The target is an HMA domain-containing protein from Bacteroidota, possibly just one domain of the full protein.

Target sequence: MDILVFKTSVTQAQQVSKVKTLLTSIPAVIKWNFDLDDPDNILRVIADQLSPRQVESVLQTAGFSCQELDD

The binder is an antibody Fv, starting from: VH: QVQLVQSGAEVKKPGASVKVSCKASGYTYRTLAINWVRQAPRQGLEWMGMINFYRGRTRYAQKFKDRVTMTRDTSTSTVYMELSSLRSEDTAVYYCARGFYFTGSENLIDYWGQGTLVTVSS VL: DIVMTQTPLSLSVTPGQPASISCRSSESLLDDQDNYYLYWYLHKPGQPPQLLIYLASRRFSGVPDRFSGSGSGTDFTLKISRVEAEDVGVYYCMQSLKLPYTFGGGTKVEIK

The two are predicted to dock like this:
């Protein structure tokens, strides 16, 4: 079980809908959500053996910034 | 590596309060919540509430809402649970447990602290 | 509150034999992404509870493959294909879809 957390530039519900299509195409993704009340627009992902780089690449290709939190 | 280390056992009289600490190490995620669960002698597990560590937002089970307060200290990575107006029925082992908070109420609870025995006796 | 009903209350199992534990919720545990927020824990004497199965059917890291979870809607099952001495303890199901989070009453597993 991998818990992946990212800061993003996704701010609106229609942007979330666009990202939903991309995330659901990744077989290793089990569950995800956005916390848009967080000033960093947090994306959370539960996955099975998924590189954070793959999530970042998918969002970045769609025109959104996405960086794993490395705290 | 996530570790949750709780404060030591306590003995209290009825009507007193107890404050249990839970220090989390390896704690890096803004979505983390600390849950509190208790187990009375020869009984099952009972969820008391949780606190979102980053935002400090709390949610309490209705049964405990008037007697429980959960707080956190981000500088020491420590969460506190205070239970007031103690009764003999509050004698239990109190666990903190790590959760990942998703939407609304959804939570995944994976690692648990070692437990803190609180004994309430006259 | 979501009521979690666990059966049986106890099992006495010969080592190497299978065990099956049932958990029923008073309402569906399905979320909007086709996941069931149902968890299985093992509570061994003198130890904190440990997570076995998350999201109804997924094994947590380090959990032996003799443990499996299944179910949907309101009916869930934990299976142990071959019970070992180290599996002794009280098994709990839990839901975390809705507040307050609630546990089943527990199933004590013992070795005969």
């Amino acid at each position: 079980m991998d818990i992946l957390v990212f800061k993003t530039s996704v701010t609106q519900a229609q942007q979330v809908s666009k990202v939903k299509t991309l995330l659901t195409s990744i077989p290793a993704v089990i569950k995800w959500n956005f916390d848009l009340d967080d000033p960093d627009n947090i994306l959370r992902v539960i996955a099975d053996q998924l590189s954070p780089r793959q999530v970042e690449s998918v969002l970045q290709t769609a025109g959104f910034s996405c960086q794993e939190l490395d705290d | 590596q996530v570790q949750l280390v709780q404060s030591g056992a306590e003995v209290k009289k009825p009507g007193a309060s107890v404050k249990v600490s839970c220090k989390a190490s390896g704690y890096t995620y803004r979505t983390l919540a600390i849950n509190w669960v208790r187990q009375a002698p020869r009984q099952g597990l009972e969820w008391m509430g949780m606190i979102n560590f980053y935002r400090g937002r709390t949610r309490y089970a209705q049964k405990f809402k008037d007697r429980v307060t959960m707080t956190r200290d981000t500088s020491t990575s420590t969460v506190y649970m205070e239970l007031s107006s103690l009764r003999s029925e509050d004698t239990a082992v109190y666990y903190c447990a790590r959760g990942f908070y998703f939407t609304g109420s959804e939570n995944l609870i994976d690692y648990w602290g070692q437990g803190t025995l609180v004994t309430v006796s006259s | 509150d979501i009521v979690m009903t666990q059966t049986p209350l106890s099992l006495s199992v010969t080592p190497g034999q299978p065990a099956s534990i049932s958990c029923r919720s008073s309402e569906s545990l399905l979320d909007d992404q086709d996941n069931y927020y149902l968890y299985w824990y093992l509570h061994k004497p003198g130890q904190p509870p440990q997570l076995l199965i998350y999201l109804a059917s997924r094994r947590f890291s380090g959990v032996p493959d003799r443990f499996s979870g299944s179910g949907s809607g309101t009916d869930f099952t934990l299976k142990i294909s071959r019970v070992e001495a180290e599996d002794v303890g009280v098994y709990y199901c839990m839901q975390s879809l809705k507040l307050p989070y609630t546990f089943g009453g527990g199933t004590k597993v013992e070795i005969k």

The site spans several strands and adjoining loops. It offers hydrophobic side chains (Met1, Ile3, Val5, Ile30, Ile46), basic ones (Lys31, Arg44) and an acidic cluster (Asp35, Asp37, Asp38, Asp40). Binder residues carry H: for the heavy chain or L: for the light chain, and target residues have no prefix. Numbering is sequential along each chain and follows no antibody scheme. All structures and outcomes are computed predictions, unconfirmed by experiment.

## Variant 1

Lysine goes in place of H:Tyr101, methionine in place of H:Phe102 and histidine in place of L:Arg58. The tyrosine has a backbone hydrogen bond to Arg44, the phenylalanine lies against Lys31, Asn33, Arg44 and Ile46, and the arginine meets Ile30.

Predicted affinity is about the same, so the start remains the working design. Methionine keeps those contacts except Arg44, lysine only grazes Arg44, and histidine still meets Ile30. New light-chain contacts with Met1 and Ile30 may offset the losses.

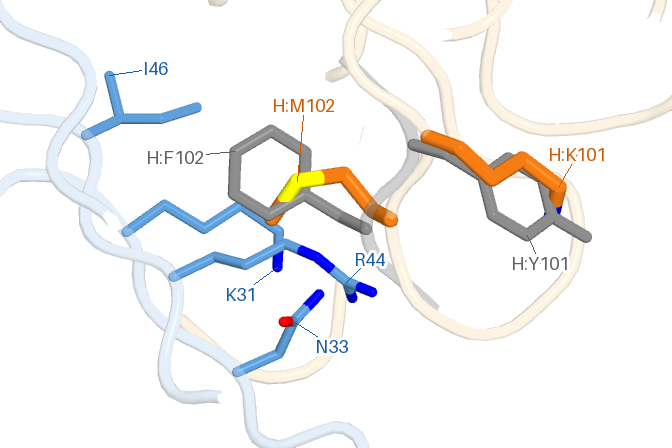
Methionine in place of H:Phe102 and lysine in place of H:Tyr101, with old side chains gray, new ones orange, and target Lys31, Asn33, Arg44 and Ile46 blue. Here and below, any dashes link polar atoms that lie close in one sampled model; the discussion ignores those that don't recur across predictions.

## Variant 2

This variant has asparagine in place of H:Arg30, histidine in place of both H:Arg55 and L:Gln33, and isoleucine in place of L:Arg58. The heavy-chain arginines form salt bridges with the acidic cluster, the glutamine hydrogen-bonds to Trp32's backbone, and L:Arg58 touches Ile30.

It ranks far lower and cannot be reliably placed on the target. Lost charge pairing is a plausible cause.

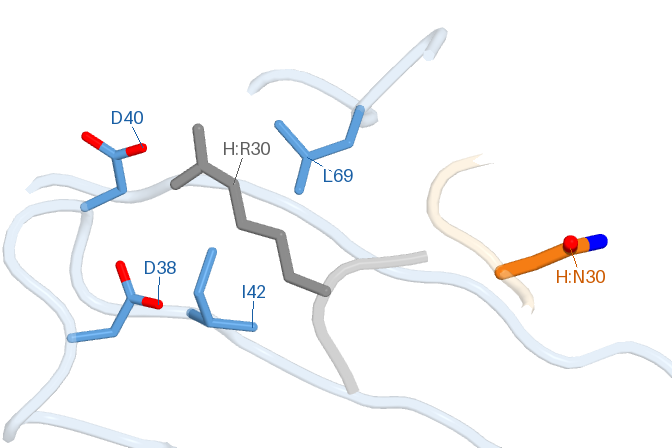
Asparagine in place of H:Arg30, overlaid on the earlier pose beside Asp38, Asp40, Ile42 and Leu69.

## Variant 3

The mutations are aspartate in place of H:Thr31, valine in place of L:Gln33, alanine in place of L:Tyr54 and isoleucine in place of L:Phe60. The threonine touches Val5 and Arg44, the glutamine Lys31 and Trp32, and both rings Met1.

Predicted affinity decreases sharply, and the binding geometry is uncertain. The smaller side chains may leave Met1 uncovered, and valine cannot supply glutamine's hydrogen bond.

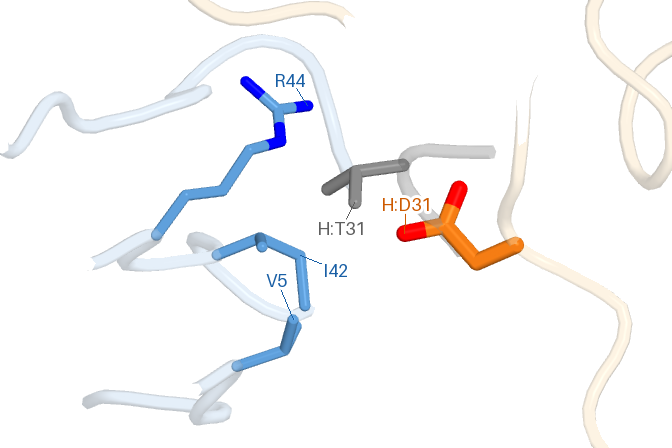
Aspartate in place of H:Thr31, overlaid on the earlier pose with Val5, Ile42 and Arg44.

## Variant 4

CDR-H3 takes glutamine in place of H:Tyr101 and arginine in place of H:Phe102. Both old residues contact Arg44.

The variant ranks lower. Glutamine hardly reaches Arg44 and arginine finds no lasting partner, suggesting that H:102 needs a nonpolar side chain.

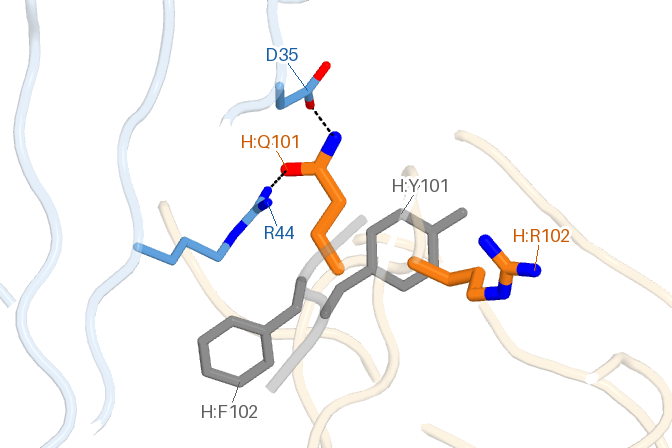
Arginine in place of H:Phe102 and glutamine in place of H:Tyr101, with Asp35 and Arg44 and the old binder overlaid on the new pose.

## Variant 5

Lysine stands in place of H:Tyr29, methionine in place of H:Phe102, aspartate in place of L:Tyr37 and histidine in place of L:Arg58. H:Tyr29 touches Val5, L:Arg58 touches Ile30, and the other two meet Lys31.

Predicted affinity increases, and this becomes the working design. Aspartate forms a salt bridge with Lys31, lysine brushes Leu69 and Asp71, and methionine meets Lys31 and Asn33. As in variant 1, L:Tyr54 gains Ile30 and L:Ser61 hydrogen-bonds to Met1's backbone. Better charge matching may contribute, but no mutation is isolated.

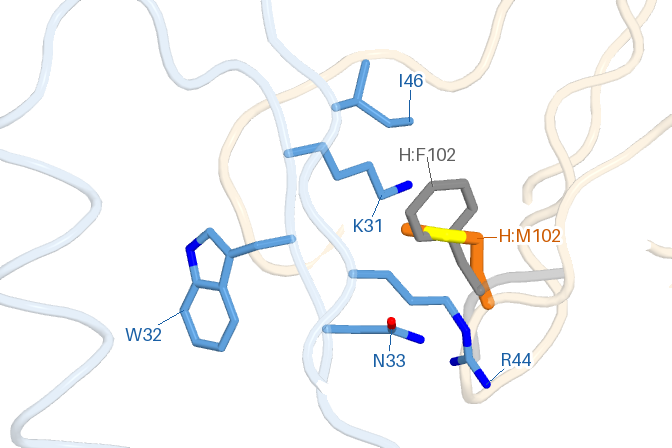
Methionine in place of H:Phe102, with Lys31, Trp32, Asn33, Arg44 and Ile46.

## Variant 6

Here isoleucine is in place of H:Thr28, phenylalanine in place of H:Leu108, leucine in place of L:Asp37 and tyrosine in place of L:His58. The old residues respectively graze Asp71, touch Met1, pair with Lys31 and touch Ile30.

The ranking is essentially unchanged, and nothing is kept. Phenylalanine spans Met1, Ile3 and Ile46, and isoleucine adds a backbone hydrogen bond to Asp71, perhaps balancing the lost salt bridge.

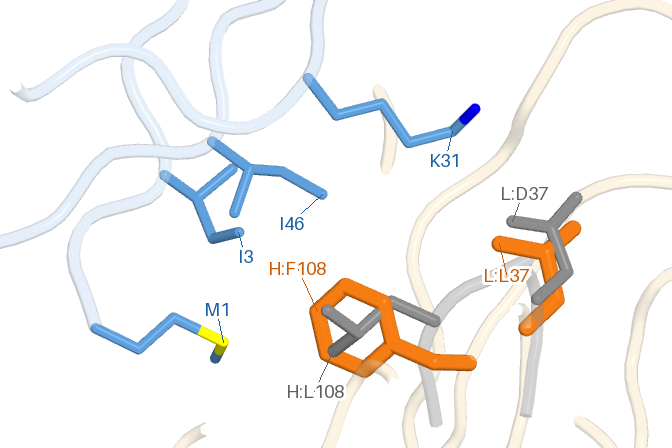
Phenylalanine in place of H:Leu108 and leucine in place of L:Asp37, with Met1, Ile3, Lys31 and Ile46.

## Variant 7

This set puts tryptophan in place of H:Glu106, asparagine in place of H:Asp110, leucine in place of L:Gln33 and methionine in place of L:Ser61. The glutamate pairs with Lys31 and the aspartate skims Met1. The glutamine and serine hydrogen-bond to the backbones of Trp32 and Met1, respectively.

It is predicted to destabilize the complex greatly. Tryptophan lies against Lys31 and Ile46, but the salt bridge and both hydrogen bonds vanish, as do H:Arg30's bridges to Asp38 and Asp40. Nonpolar contact apparently cannot replace these polar links.

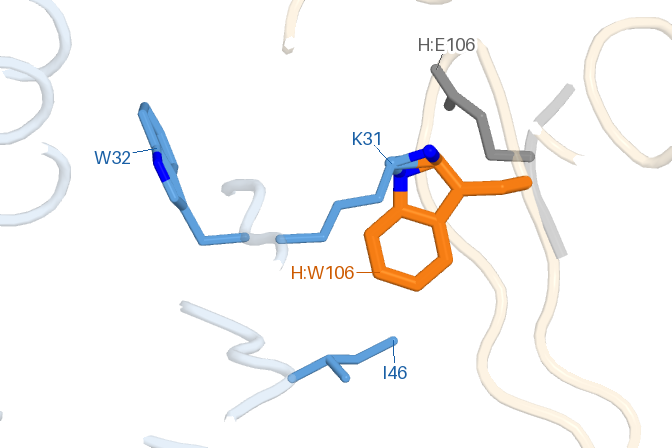
Tryptophan in place of H:Glu106, with Lys31, Trp32 and Ile46.

## Variant 8

Aspartate goes in place of H:Asn52, lysine in place of H:Tyr101 and leucine in place of L:Asp37. The asparagine has no stable target contact, the tyrosine now only brushes Asn33 and Arg44, and L:Asp37 pairs with Lys31.

The variant ranks higher and becomes the working design. Lysine rests against Arg44 despite their like charges, while H:Met102 gains Ile46 and a backbone hydrogen bond to Asn33. H:Asp52 has no target partner and leucine merely grazes Lys31, so a better-seated CDR-H3 may outweigh the lost bridge.

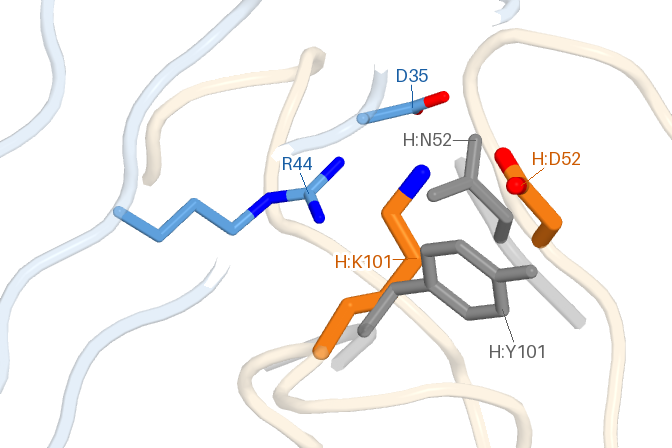
Lysine in place of H:Tyr101 and aspartate in place of H:Asn52, with Asp35 and Arg44.

## Variant 9

The mutations are leucine in place of H:Arg30, lysine in place of H:Arg57, tyrosine in place of H:Lys101 and phenylalanine in place of H:Leu108. H:Arg30 bridges Asp38 and Asp40, H:Arg57 has no regular target partner, H:Lys101 meets Arg44 and H:Leu108 meets Met1.

Predicted affinity decreases steeply. Phenylalanine adds Ile3 and tyrosine meets Arg44, but H:Leu30 retains only Leu69. Since both aromatics are tolerated earlier, losing H:Arg30 is the likeliest cause.

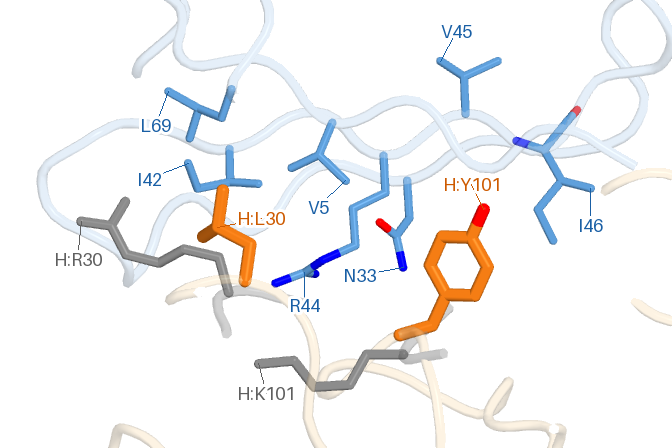
Leucine in place of H:Arg30 and tyrosine in place of H:Lys101, with Ile42, Arg44 and Leu69.

## Variant 10

This variant carries tyrosine in place of H:Arg30, alanine in place of H:Thr31, aspartate in place of H:Met102 and tryptophan in place of L:His58. The old partners include, in order, the acidic cluster, Val5, Ile46 and Ile30.

It ranks lower. Alanine keeps Val5 and tryptophan adds Asp48, but tyrosine holds only Leu69 and aspartate disengages. Lost salt bridges and CDR-H3 packing probably share the cost.

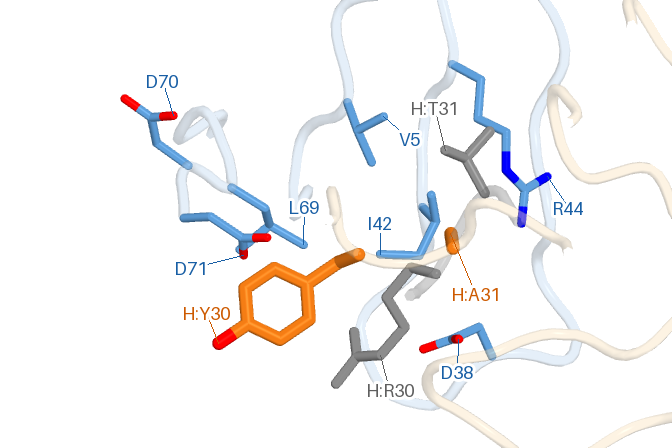
Tyrosine in place of H:Arg30 and alanine in place of H:Thr31, with Val5, Asp38, Arg44 and Leu69.

## Variant 11

Histidine stands in place of H:Arg55, asparagine in place of L:Asp31 and serine in place of L:Tyr54. The arginine pairs with Asp35 and Asp38, the aspartate pairs with Lys31, and the tyrosine covers Met1.

Predicted affinity decreases greatly, with no dependable placement of the binder. Weakening separate anchors at once could explain this.

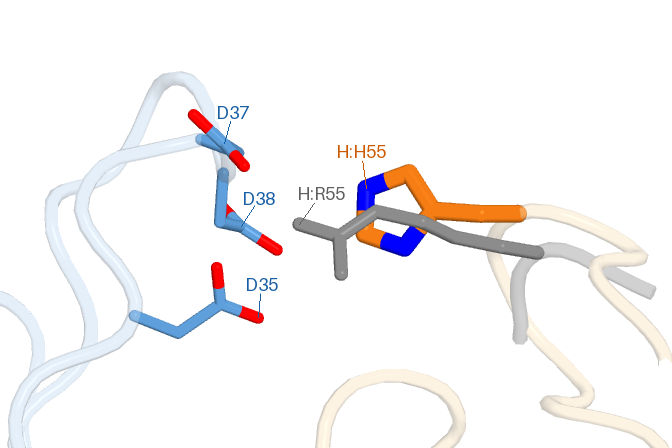
Histidine in place of H:Arg55, with Asp35, Asp37 and Asp38.

## Variant 12

Histidine goes in place of H:Tyr54, which skims Asp38, and aspartate in place of both H:Leu108 and L:His58, which touch Met1 and Ile30 respectively.

The variant ranks far lower. Histidine still skims Asp38, while the aspartates only graze Ile46 and Ile30. Carboxylates likely suit this hydrophobic patch poorly, being costly to strip of water.

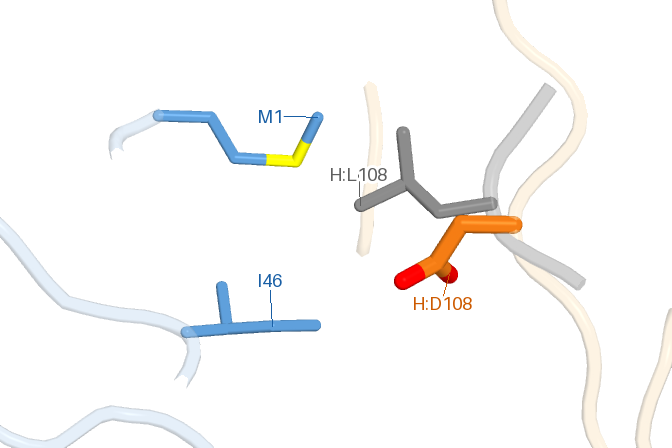
Aspartate in place of H:Leu108, with Met1 and Ile46.

## Variant 13

Serine is in place of H:Thr28, asparagine in place of H:Asp110 and valine in place of the framework residue L:Tyr54. The threonine touches Asp71, the aspartate brushes Met1, and the tyrosine lies against Met1.

These mutations are predicted to destabilize the complex strongly. Serine scarcely reaches Asp71. Valine still meets Met1, but H:Leu108 and L:Phe60 lose it, suggesting that the tyrosine helps organize this pocket.

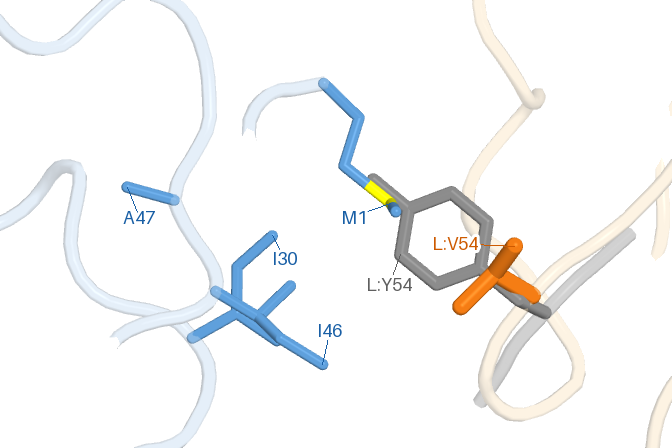
Valine in place of L:Tyr54, with Met1, Ile30, Ile46 and Ala47.

## Variant 14

CDR-H3 takes aspartate in place of H:Gly104, and CDR-L3 glutamine in place of L:Lys98. Neither old residue consistently touches the target.

The pair is predicted to stabilize the complex and joins the working design. The new residues also lack stable target partners, so the contacts do not explain the gain.

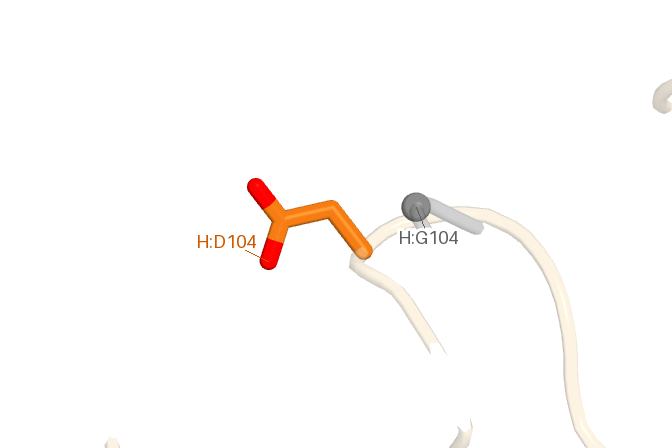
Aspartate in place of H:Gly104, with the old binder overlaid on the new pose.

## Variant 15

Asparagine goes in place of H:Arg30, which now bridges Asp38, Asp40 and Asp71, and arginine in place of H:Phe100, which sits among Ile3, Val5, Arg44 and Ile46.

Predicted affinity decreases sharply. The binder shifts, and asparagine only brushes Leu69. The new arginine makes backbone hydrogen bonds with Ile3 and Arg44 but loses Val5 and Ile46. Both the missing salt bridges and the missing ring probably matter.

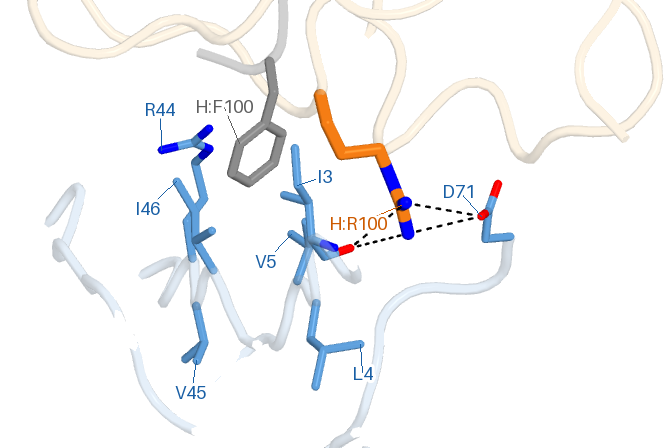
Arginine in place of H:Phe100, with Ile3, Val5, Arg44 and Ile46.

## The resulting design

Variant 14 is the best overall and ranks far higher than the start. It carries the new residues H:Lys29, H:Asp52, H:Lys101, H:Met102, H:Asp104, L:Leu37, L:His58 and L:Gln98.

Final sequence: VH: QVQLVQSGAEVKKPGASVKVSCKASGYTKRTLAINWVRQAPRQGLEWMGMIDFYRGRTRYAQKFKDRVTMTRDTSTSTVYMELSSLRSEDTAVYYCARGFKMTDSENLIDYWGQGTLVTVSS VL: DIVMTQTPLSLSVTPGQPASISCRSSESLLDDQDNYLLYWYLHKPGQPPQLLIYLASHRFSGVPDRFSGSGSGTDFTLKISRVEAEDVGVYYCMQSLQLPYTFGGGTKVEIK

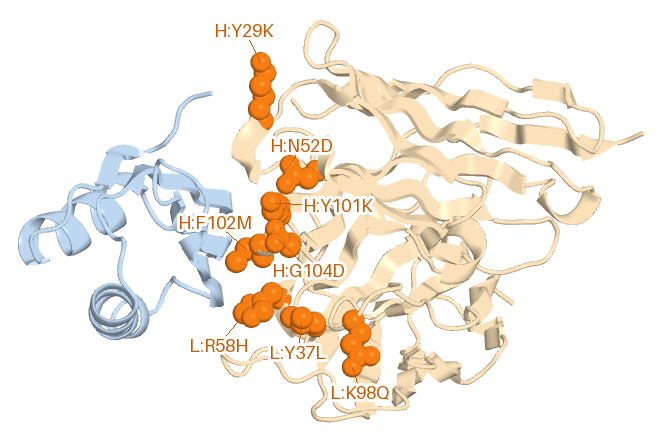
The whole final complex, with the target pale blue, the binder pale orange and side chains that differ from the start as orange spheres.

## What the target wants

Because the mutations come in groups, preferences at single positions are inferences. The predictions favor arginines at H:30 and H:55 facing the acidic cluster, and carboxylates at H:106 and L:31 around Lys31. They favor hydrophobic side chains over the strands, with phenylalanine at H:100 and methionine or phenylalanine at H:102, and a pocket for Met1 made of L:Tyr54, L:Phe60 and a nonpolar H:108. The polar side chains of L:Gln33, L:Asn35 and L:Ser61 hold the target's backbone, while H:101 and L:37 tolerate varied chemistry.

The predictions argue against removing the arginine anchors, shrinking L:Tyr54, trading the polar links of H:Glu106, L:Gln33 and L:Ser61 for nonpolar contact, or placing charge at H:100, H:102 or H:108.